Mutating a minibinder against a PxKF domain-containing protein

The target is a PxKF domain-containing protein from Micrococcales, or possibly one domain of it: MGGEDFDAADHAVDISTYDFVGFLQPVAAAPAISEVKAGRAIPMKFRLGGDYGLNILAPGSPASAQVECPADTPITAMEPTSTAGAGSLTYEAATDTYNYVWKTETSWSGTCRTFTMTLNDGSSHDATFRFVR

The starting design is a minibinder of 63 residues: EELFKDSDEFNGVYYLEEDDNIVLFYDKSDGLFYFYDFTNDVLFIFTDEQAAYEALLAYLAAQ

The predicted pose of the binder on its target:
Amino acid sequence: MGGEDFDAADHAVDISTYDFVGFLQPVAAAPAISEVKAGRAIPMKFRLGGDYGLNILAPGSPASAQVECPADTPITAMEPTSTAGAGSLTYEAATDTYNYVWKTETSWSGTCRTFTMTLNDGSSHDATFRFVR
Amino acid sequence: EELFKDSDEFNGVYYLEEDDNIVLFYDKSDGLFYFYDFTNDVLFIFTDEQAAYEALLAYLAAQ
Repeated sequence: MGGEDFDAADHAVDISTYDFVGFLQPVAAAPAISEVKAGRAIPMKFRLGGDYGLNILAPGSPASAQVECPADTPITAMEPTSTAGAGSLTYEAATDTYNYVWKTETSWSGTCRTFTMTLNDGSSHDATFRFVR
Repeated sequence: EELFKDSDEFNGVYYLEEDDNIVLFYDKSDGLFYFYDFTNDVLFIFTDEQAAYEALLAYLAAQ
């Protein structure tokens, strides 16, 4: 009976590699929306339940899209973050914490935007922001 | 502690320097200083405030 939630034809990956439980401070815990000055670089922190190295992101991840405020309906297509290069992601073993530094744009002031991190196990994790001046 | 009194803040992250090319912030949640150079895509992490500011000064001197 455990198969009712999955379509076996999708070949859902049974390998649950990551124990992602949410983005950490300073990002507000879902479903709350973080309010931040547009253009600010934001430390997107998270744990995966261990050190899996830095090659953890799916191609094209992380990315973001503008959404309606209050933020639950996308307005724009997803686009890779400007800091999607390898240098913006770190892992700190003492705290078992990943940190991705997300550079935002001043032009996003007055909009809401959802940041999406897709991991290489196929999972996706969102956080939504309201950008202010 | 007191040196952050005038710093711009986002939920326990204190921005000490920020422009289009770099950011230097202190994150209260882990006690670490982060200096990210956007032009070279390099992140430096420090436990010591003086070391973080020295990295900023070295960057500025190289401009």

The binder lays its strands across a mostly uncharged patch of the target that includes Pro26, Val36, Ala41, Pro43 and Val101. Binder Phe10, Phe25, Tyr36 and Phe38 cover much of this surface, while binder Tyr15 hydrogen-bonds to the backbone of target Ala41. Positive charges border the patch: target Arg40 forms salt bridges with binder Asp8 and Glu18, and target Lys45 with binder Asp27 and Asp30.

All structures and outcomes here are model predictions, with no experiment behind them. Each trial mutates the current lead, initially the starting design, and its mutations are kept only if the variant ranks higher.

Trial 1. E18S/D27L/Y36L/F38W ranks far lower than the starting design. The variant cannot be placed reliably on the target, so its contacts are unknown. It removes acids that pair with target Arg40 and Lys45, takes away the ring lying against target Ser88 and Val101, and enlarges the ring beside target Ala41, Thr83 and Lys103. Any of these could contribute.

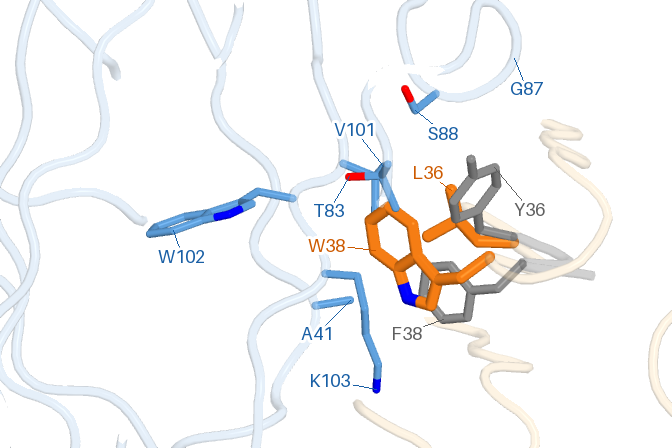
F38W and Y36L, laid onto the earlier pose near target Ala41, Ser88, Val101 and Lys103, with old side chains gray, new ones orange and target residues blue. Throughout, dashed lines are the polar contacts of just the one model drawn; some don't hold up in repeat predictions, and the text doesn't count them.

Trial 2. D8S/E9A/F10Y/L32W scores below the current lead. Binder Tyr10 adds hydrogen bonds to target Ser34 and the Pro26 backbone, and binder Trp32 reaches target Glu92 and Thr95. However, Ser8 gives up the salt bridge to target Arg40, which position 9 only grazes either way, and binder Tyr15 loses its packing against target Ala41. The losses may outweigh the gains.

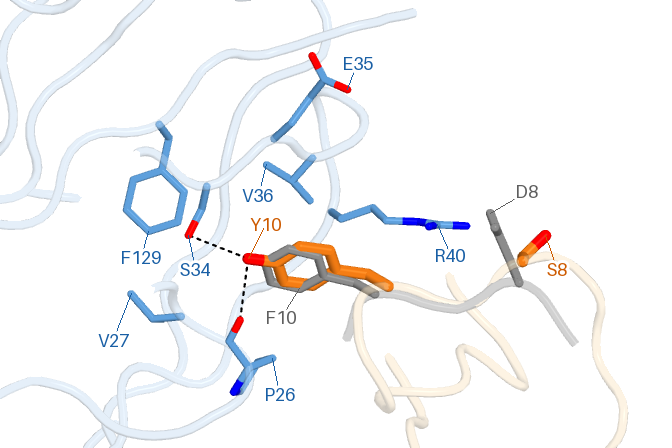
F10Y and D8S, with target Pro26, Ser34, Val36 and Arg40.

Trial 3. With E18I, the design ranks lower. Binder Glu18 pairs with target Arg40 and hydrogen-bonds to the target backbone at Ala41, whereas isoleucine makes no lasting contact. Binder Val23 also loses its contact with that alanine. A nonpolar branch seems a poor replacement for an acid beside this arginine.

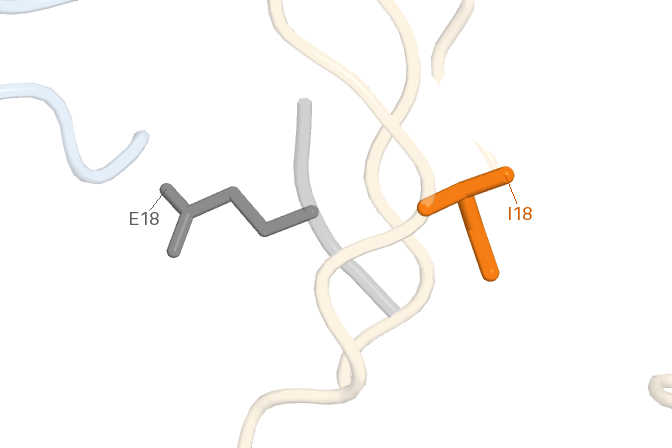
E18I, with the old binder laid onto the new pose and no target residue near enough to draw.

Trial 4. F25Y scores above the current lead and is carried forward. The ring still rests on target Pro43, and its new hydroxyl hydrogen-bonds to target Asn99. Binder Ser29 gains a hydrogen bond to target Gln25, although binder Asp30 loses its salt bridge and Tyr15 some packing. The likely benefit is that tyrosine satisfies a nearby polar group while preserving the ring's fit on the proline.

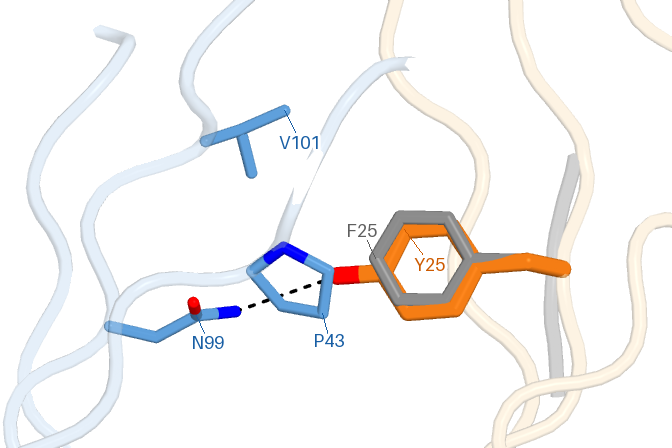
F25Y, with target Pro43, Asn99 and Val101.

Trial 5. V23Q ranks lower than the new lead. Binder Val23 makes a simple nonpolar contact with target Ala41; glutamine instead bonds to that residue's backbone and leans against target Arg40. Meanwhile, the hydrogen bond to target Asn99 passes from binder Tyr25 to Tyr34, and binder Tyr36 loses contacts at target Gly87 and Ser88. The longer, polar side chain may gain its bond by unsettling its neighbours.

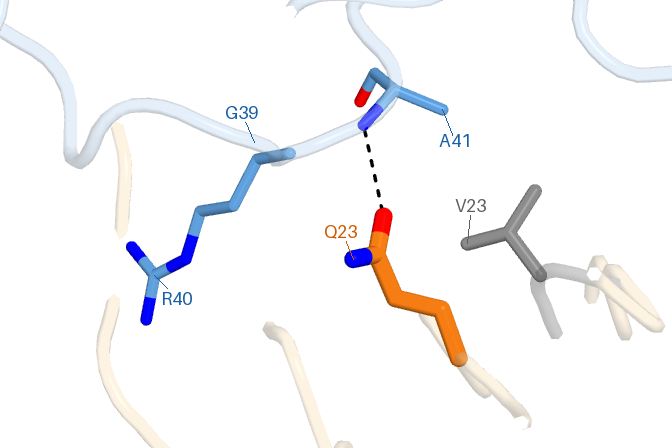
V23Q, with target Gly39, Arg40 and Ala41.

Trial 6. S7Q/F10K/V23F/D41S scores far below the current lead. No dependable complex emerges. In the lead, the backbone of binder Ser7 bonds to target Arg40, and binder Asp41 touches target Gly85. Besides changing these residues, the variant puts a charge where Phe10 meets target Pro26 and Val36, and a bulky ring where Val23 meets target Ala41. Either is a plausible cause, but neither is isolated.

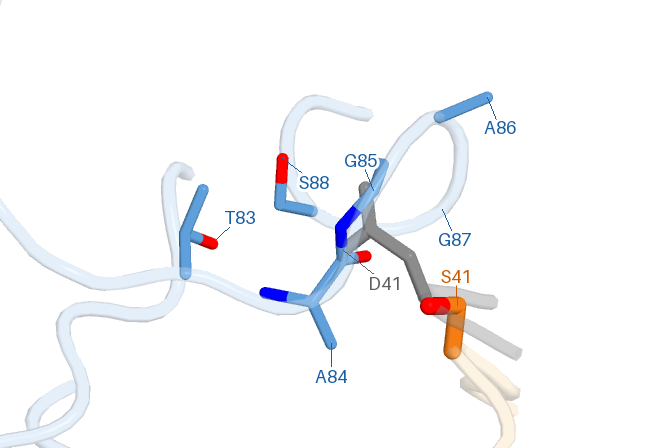
D41S, with the target stretch from Thr83 to Ser88.

Trial 7. F10V ranks far lower. Binder Phe10 spans target Pro26, Ser34 and Val36, while valine only brushes target Pro26 and Arg40. Hydrogen bonds from binder Asn11 to target Gln25 and from binder Tyr36 to target Ser88 also disappear. Since valine is nonpolar too, the result suggests that this position needs the reach and broad face of a ring.

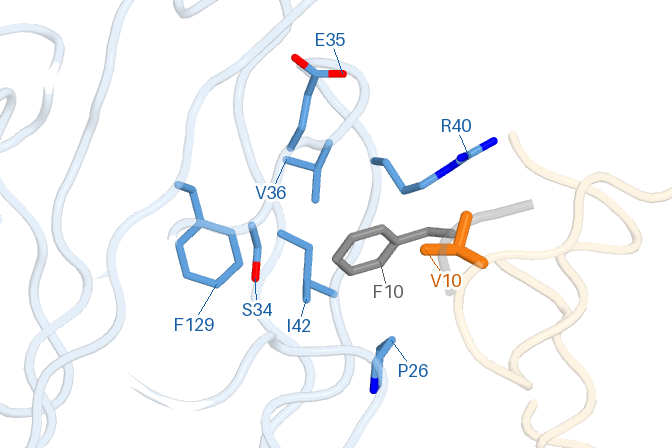
F10V, with target Pro26, Ser34, Val36 and Arg40.

Trial 8. F10W scores about level with the current lead and is not kept. Tryptophan retains contact with target Pro26 and Val36, extends to target Ile42 and hydrogen-bonds to the backbone of target Glu35. Elsewhere, binder Asp30 and Asp41 gain polar contacts, while binder Val13, Ser29 and Phe38 lose some interactions. A larger ring appears to fit without a net advantage.

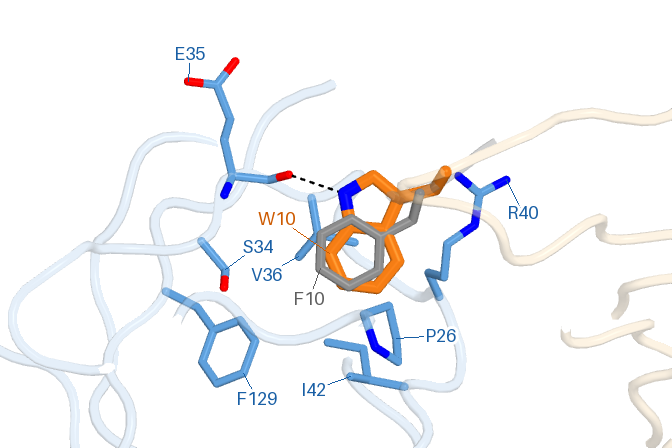
F10W, with target Pro26, Glu35, Val36 and Ile42.

Trial 9. After Y15I, the design ranks far lower. Its position on the target becomes uncertain. Binder Tyr15 lies along target Arg40 and hydrogen-bonds to the backbone of target Ala41. Isoleucine has neither a flat ring to lay against arginine nor a polar tip, which may explain the size of the drop.

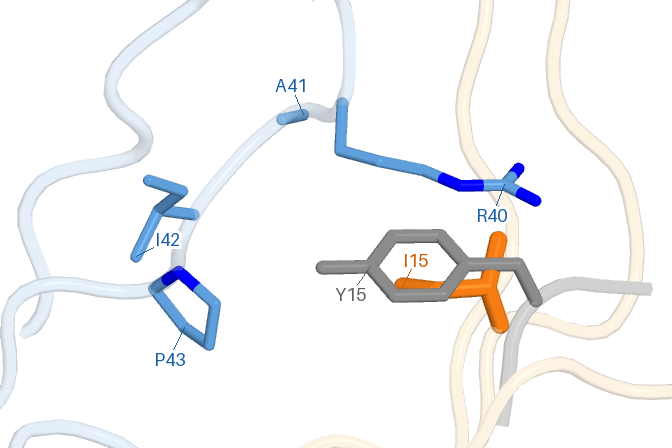
Y15I, with target Arg40, Ala41, Ile42 and Pro43.

Trial 10. D8Q/E18L/D20F/F38M scores far below the current lead. The binder adopts a different pose, in which its residues 8, 18 and 20 make no sustained contact. Met38 meets target Gly39, whereas Phe38 covers target Ala41, Thr83, Val101 and Lys103. Losing the salt bridges to target Arg40 together with that ring probably removes support for the original arrangement.

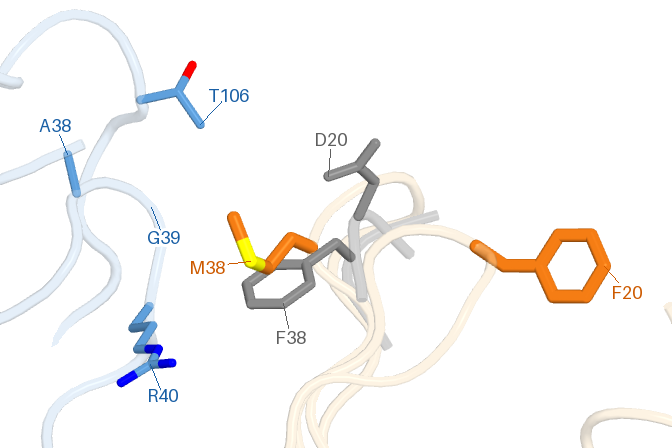
F38M and D20F, with the old binder laid onto the new pose near target Ala38, Gly39, Arg40 and Thr106.

Trial 11. D20E leaves the ranking essentially unchanged, so Asp20 stays. Both acids make only glancing contact with target Lys103 from a binder loop. Glutamate keeps the charge and adds a little reach, but no firm salt bridge follows.

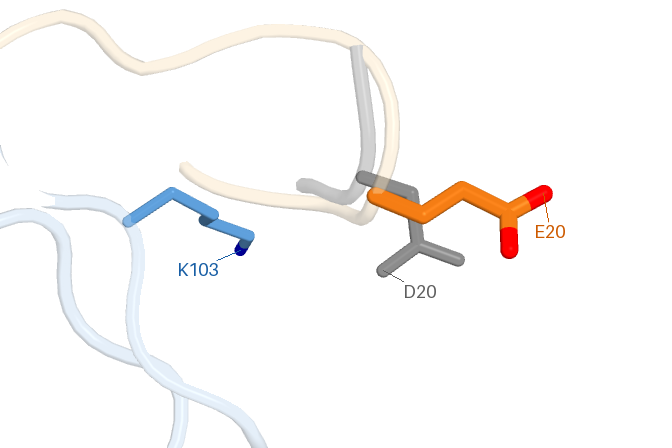
D20E, with target Lys103.

Trial 12. Y15E ranks far lower than the current lead. An acid beside target Arg40 might look complementary, yet the variant has no well-defined placement. As with isoleucine, the tyrosine's ring and hydroxyl are gone, and an opposite charge apparently cannot replace their fit against the arginine and the neighbouring backbone.

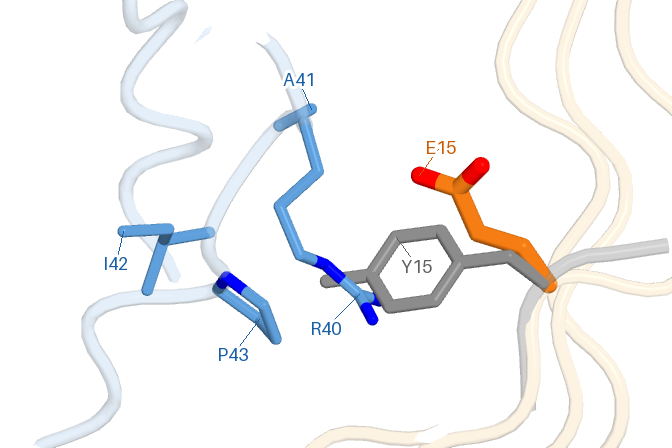
Y15E, with target Arg40, Ala41, Ile42 and Pro43.

Trial 13. D27N scores far below the current lead. Binder Asp27 forms a salt bridge with target Lys45, while asparagine, similar in shape but neutral, only skims target Gln25 and Lys45. Binder Val13 also loses contact with target Pro43. Binder Asp30 pairs with the lysine again without rescuing the design, which suggests that the charge is needed specifically at position 27.

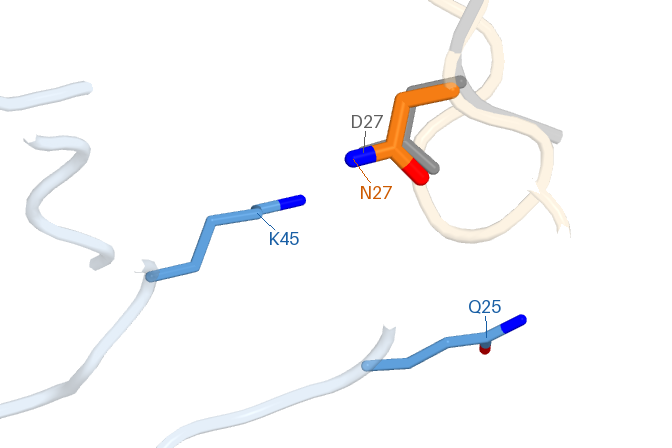
D27N, with target Gln25 and Lys45.

Trial 14. F10Y/E18D/D41E/L43R ranks lower. Binder Tyr10 adds hydrogen bonds to target Ser34 and the Pro26 backbone, and binder Asp18 pairs with target Lys103 as well as Arg40. Against that, binder Glu41 loses touch with target Gly85, and binder Arg43 places a charge where leucine meets target Thr90. These last changes may be the cost, but the contacts do not settle it.

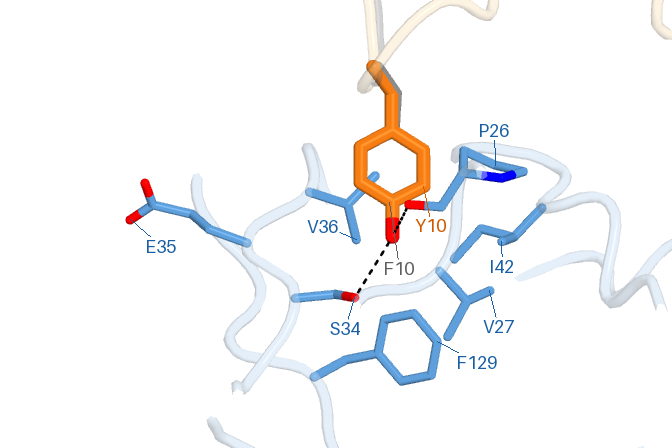
F10Y, with target Pro26, Ser34 and Val36.

Trial 15. With D8S/Y15I/F38E/D41H, the design scores far below the current lead. No trustworthy pose is found. Y15I is already very damaging alone and could be sufficient here. The other mutations remove an acid facing target Arg40, swap the ring at target Ala41 and Val101 for a charge, and alter the residue beside target Gly85; their separate effects cannot be read.

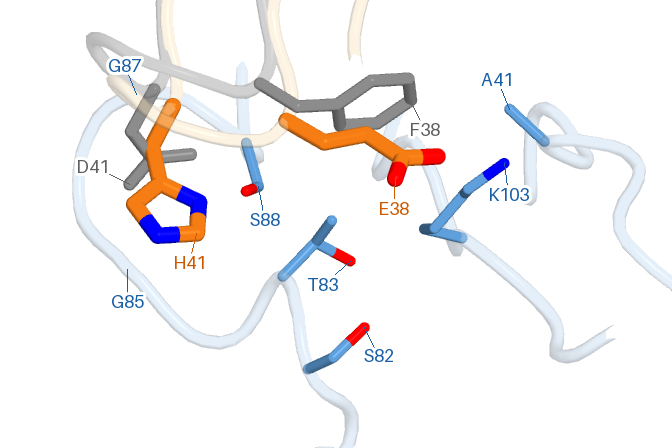
D41H and F38E, laid onto the earlier pose near target Ala41, Thr83, Gly85 and Lys103.

Trial 16. F10Y/S29Q/D30L/L43M ranks higher, and all four mutations join F25Y in the current lead. Binder Leu30 lies against target Lys45, Thr95 and Thr97, where aspartate has no persistent contact; leucine plausibly suits the carbon-rich parts of these polar side chains. Binder Met43 extends the contact at target Thr90 to Ser88 and Val101. Binder Tyr10 bonds to the backbone of target Glu35, and binder Gln29 keeps serine's hydrogen bond to target Lys45 but not to Gln25. Broader packing may explain the gain, though no single mutation can be credited, and F10Y also occurs in lower-ranking variants.

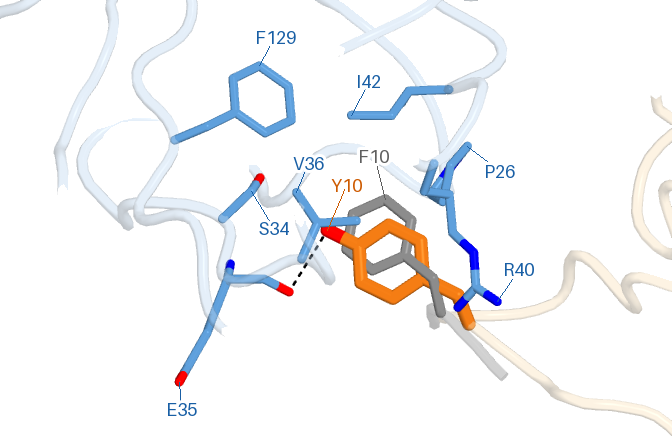
F10Y, with target Pro26, Glu35 and Val36.

Trial 17. Y15H scores far below the new lead. Histidine still lies against target Arg40 and bonds to the backbone of target Ala41, but lacks tyrosine's packing against that alanine. Binder Tyr10 also shifts its hydrogen bond from target Glu35 to Pro26. These modest changes do not fully explain so large a drop; tyrosine's exact length and shape may matter.

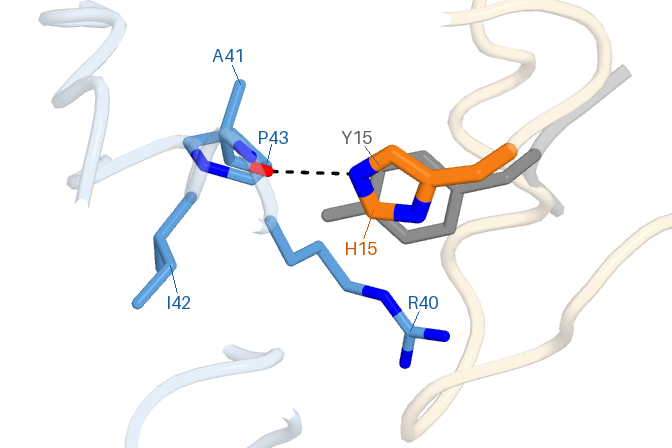
Y15H, with target Arg40, Ala41, Ile42 and Pro43.

Trial 18. Y10F/Q29L/Y34F/D41E ranks lower. Binder Phe10 cannot make the hydrogen bond to target Glu35, Leu29 trades the bond to target Lys45 for contact with target Leu24, and binder Phe34 only grazes target Asn99. Binder Glu41 loses the bonds that aspartate makes to the backbone of target Ala86 and Gly87, perhaps because it is too long. The combined loss of polar contacts is the likely cause.

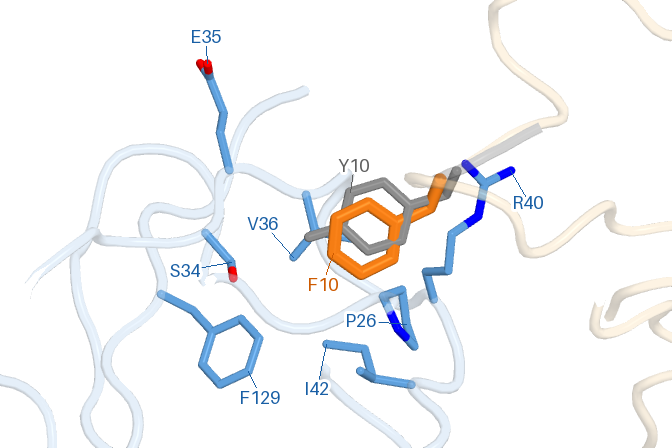
Y10F, with target Pro26, Glu35 and Val36.

Trial 19. Y15E, now made in the updated lead, again ranks far lower. Without tyrosine's contacts to target Arg40 and Ala41, the binder has no reliable predicted position. The mutations adopted in trial 16 evidently cannot compensate.

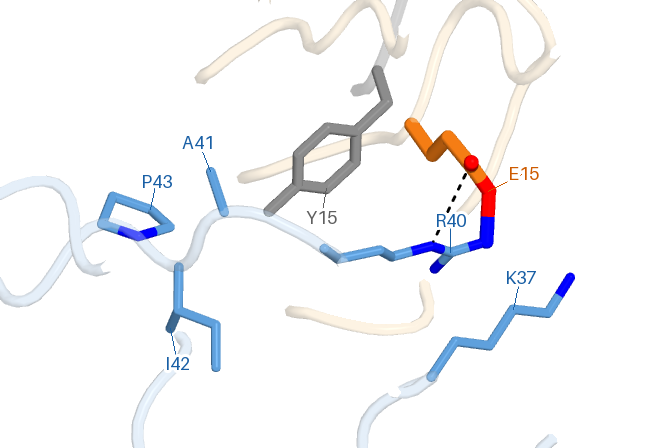
Y15E, with target Lys37, Arg40, Ala41 and Pro43.

The best design is the lead from trial 16, which carries F10Y/F25Y/S29Q/D30L/L43M. It ranks far higher than the starting design, and its interface is predicted with confidence.

Its sequence is: EELFKDSDEYNGVYYLEEDDNIVLYYDKQLGLFYFYDFTNDVMFIFTDEQAAYEALLAYLAAQ

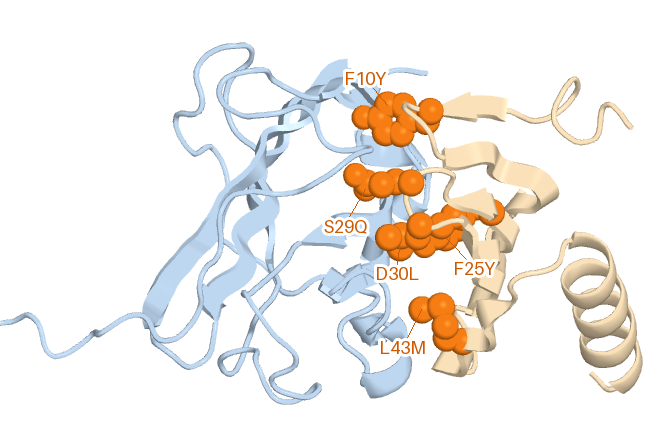
The final complex, with the target pale blue, the binder pale orange and side chains that differ from the start as orange spheres.

Against this target, the predictions favor aromatic side chains over the patch formed by target Pro26, Val36, Ala41 and Pro43. Binder position 15 calls for tyrosine, with isoleucine, glutamate and histidine all ranking far lower. Position 10 accepts phenylalanine, tyrosine or tryptophan, and position 25 prefers tyrosine to phenylalanine, probably for its hydrogen bond to target Asn99.

Around that patch, the predictions favor acids facing the target's positive charges: binder Asp27 at Lys45, and binder Glu18 at Arg40. A compact valine suits binder position 23 better than glutamine. Evidence from combined mutations is weaker, but is consistent with keeping binder Asp8, the rings of Tyr36 and Phe38, a short Asp41 against the target backbone, and nonpolar Leu30 and Met43 beside the target's threonines.

The changes to avoid, by these predictions, are replacing binder Tyr15, shrinking position 10 to a small aliphatic side chain, and neutralizing Asp27 or Glu18. A new hydrogen bond looks most useful when the side chain making it also keeps its existing packing.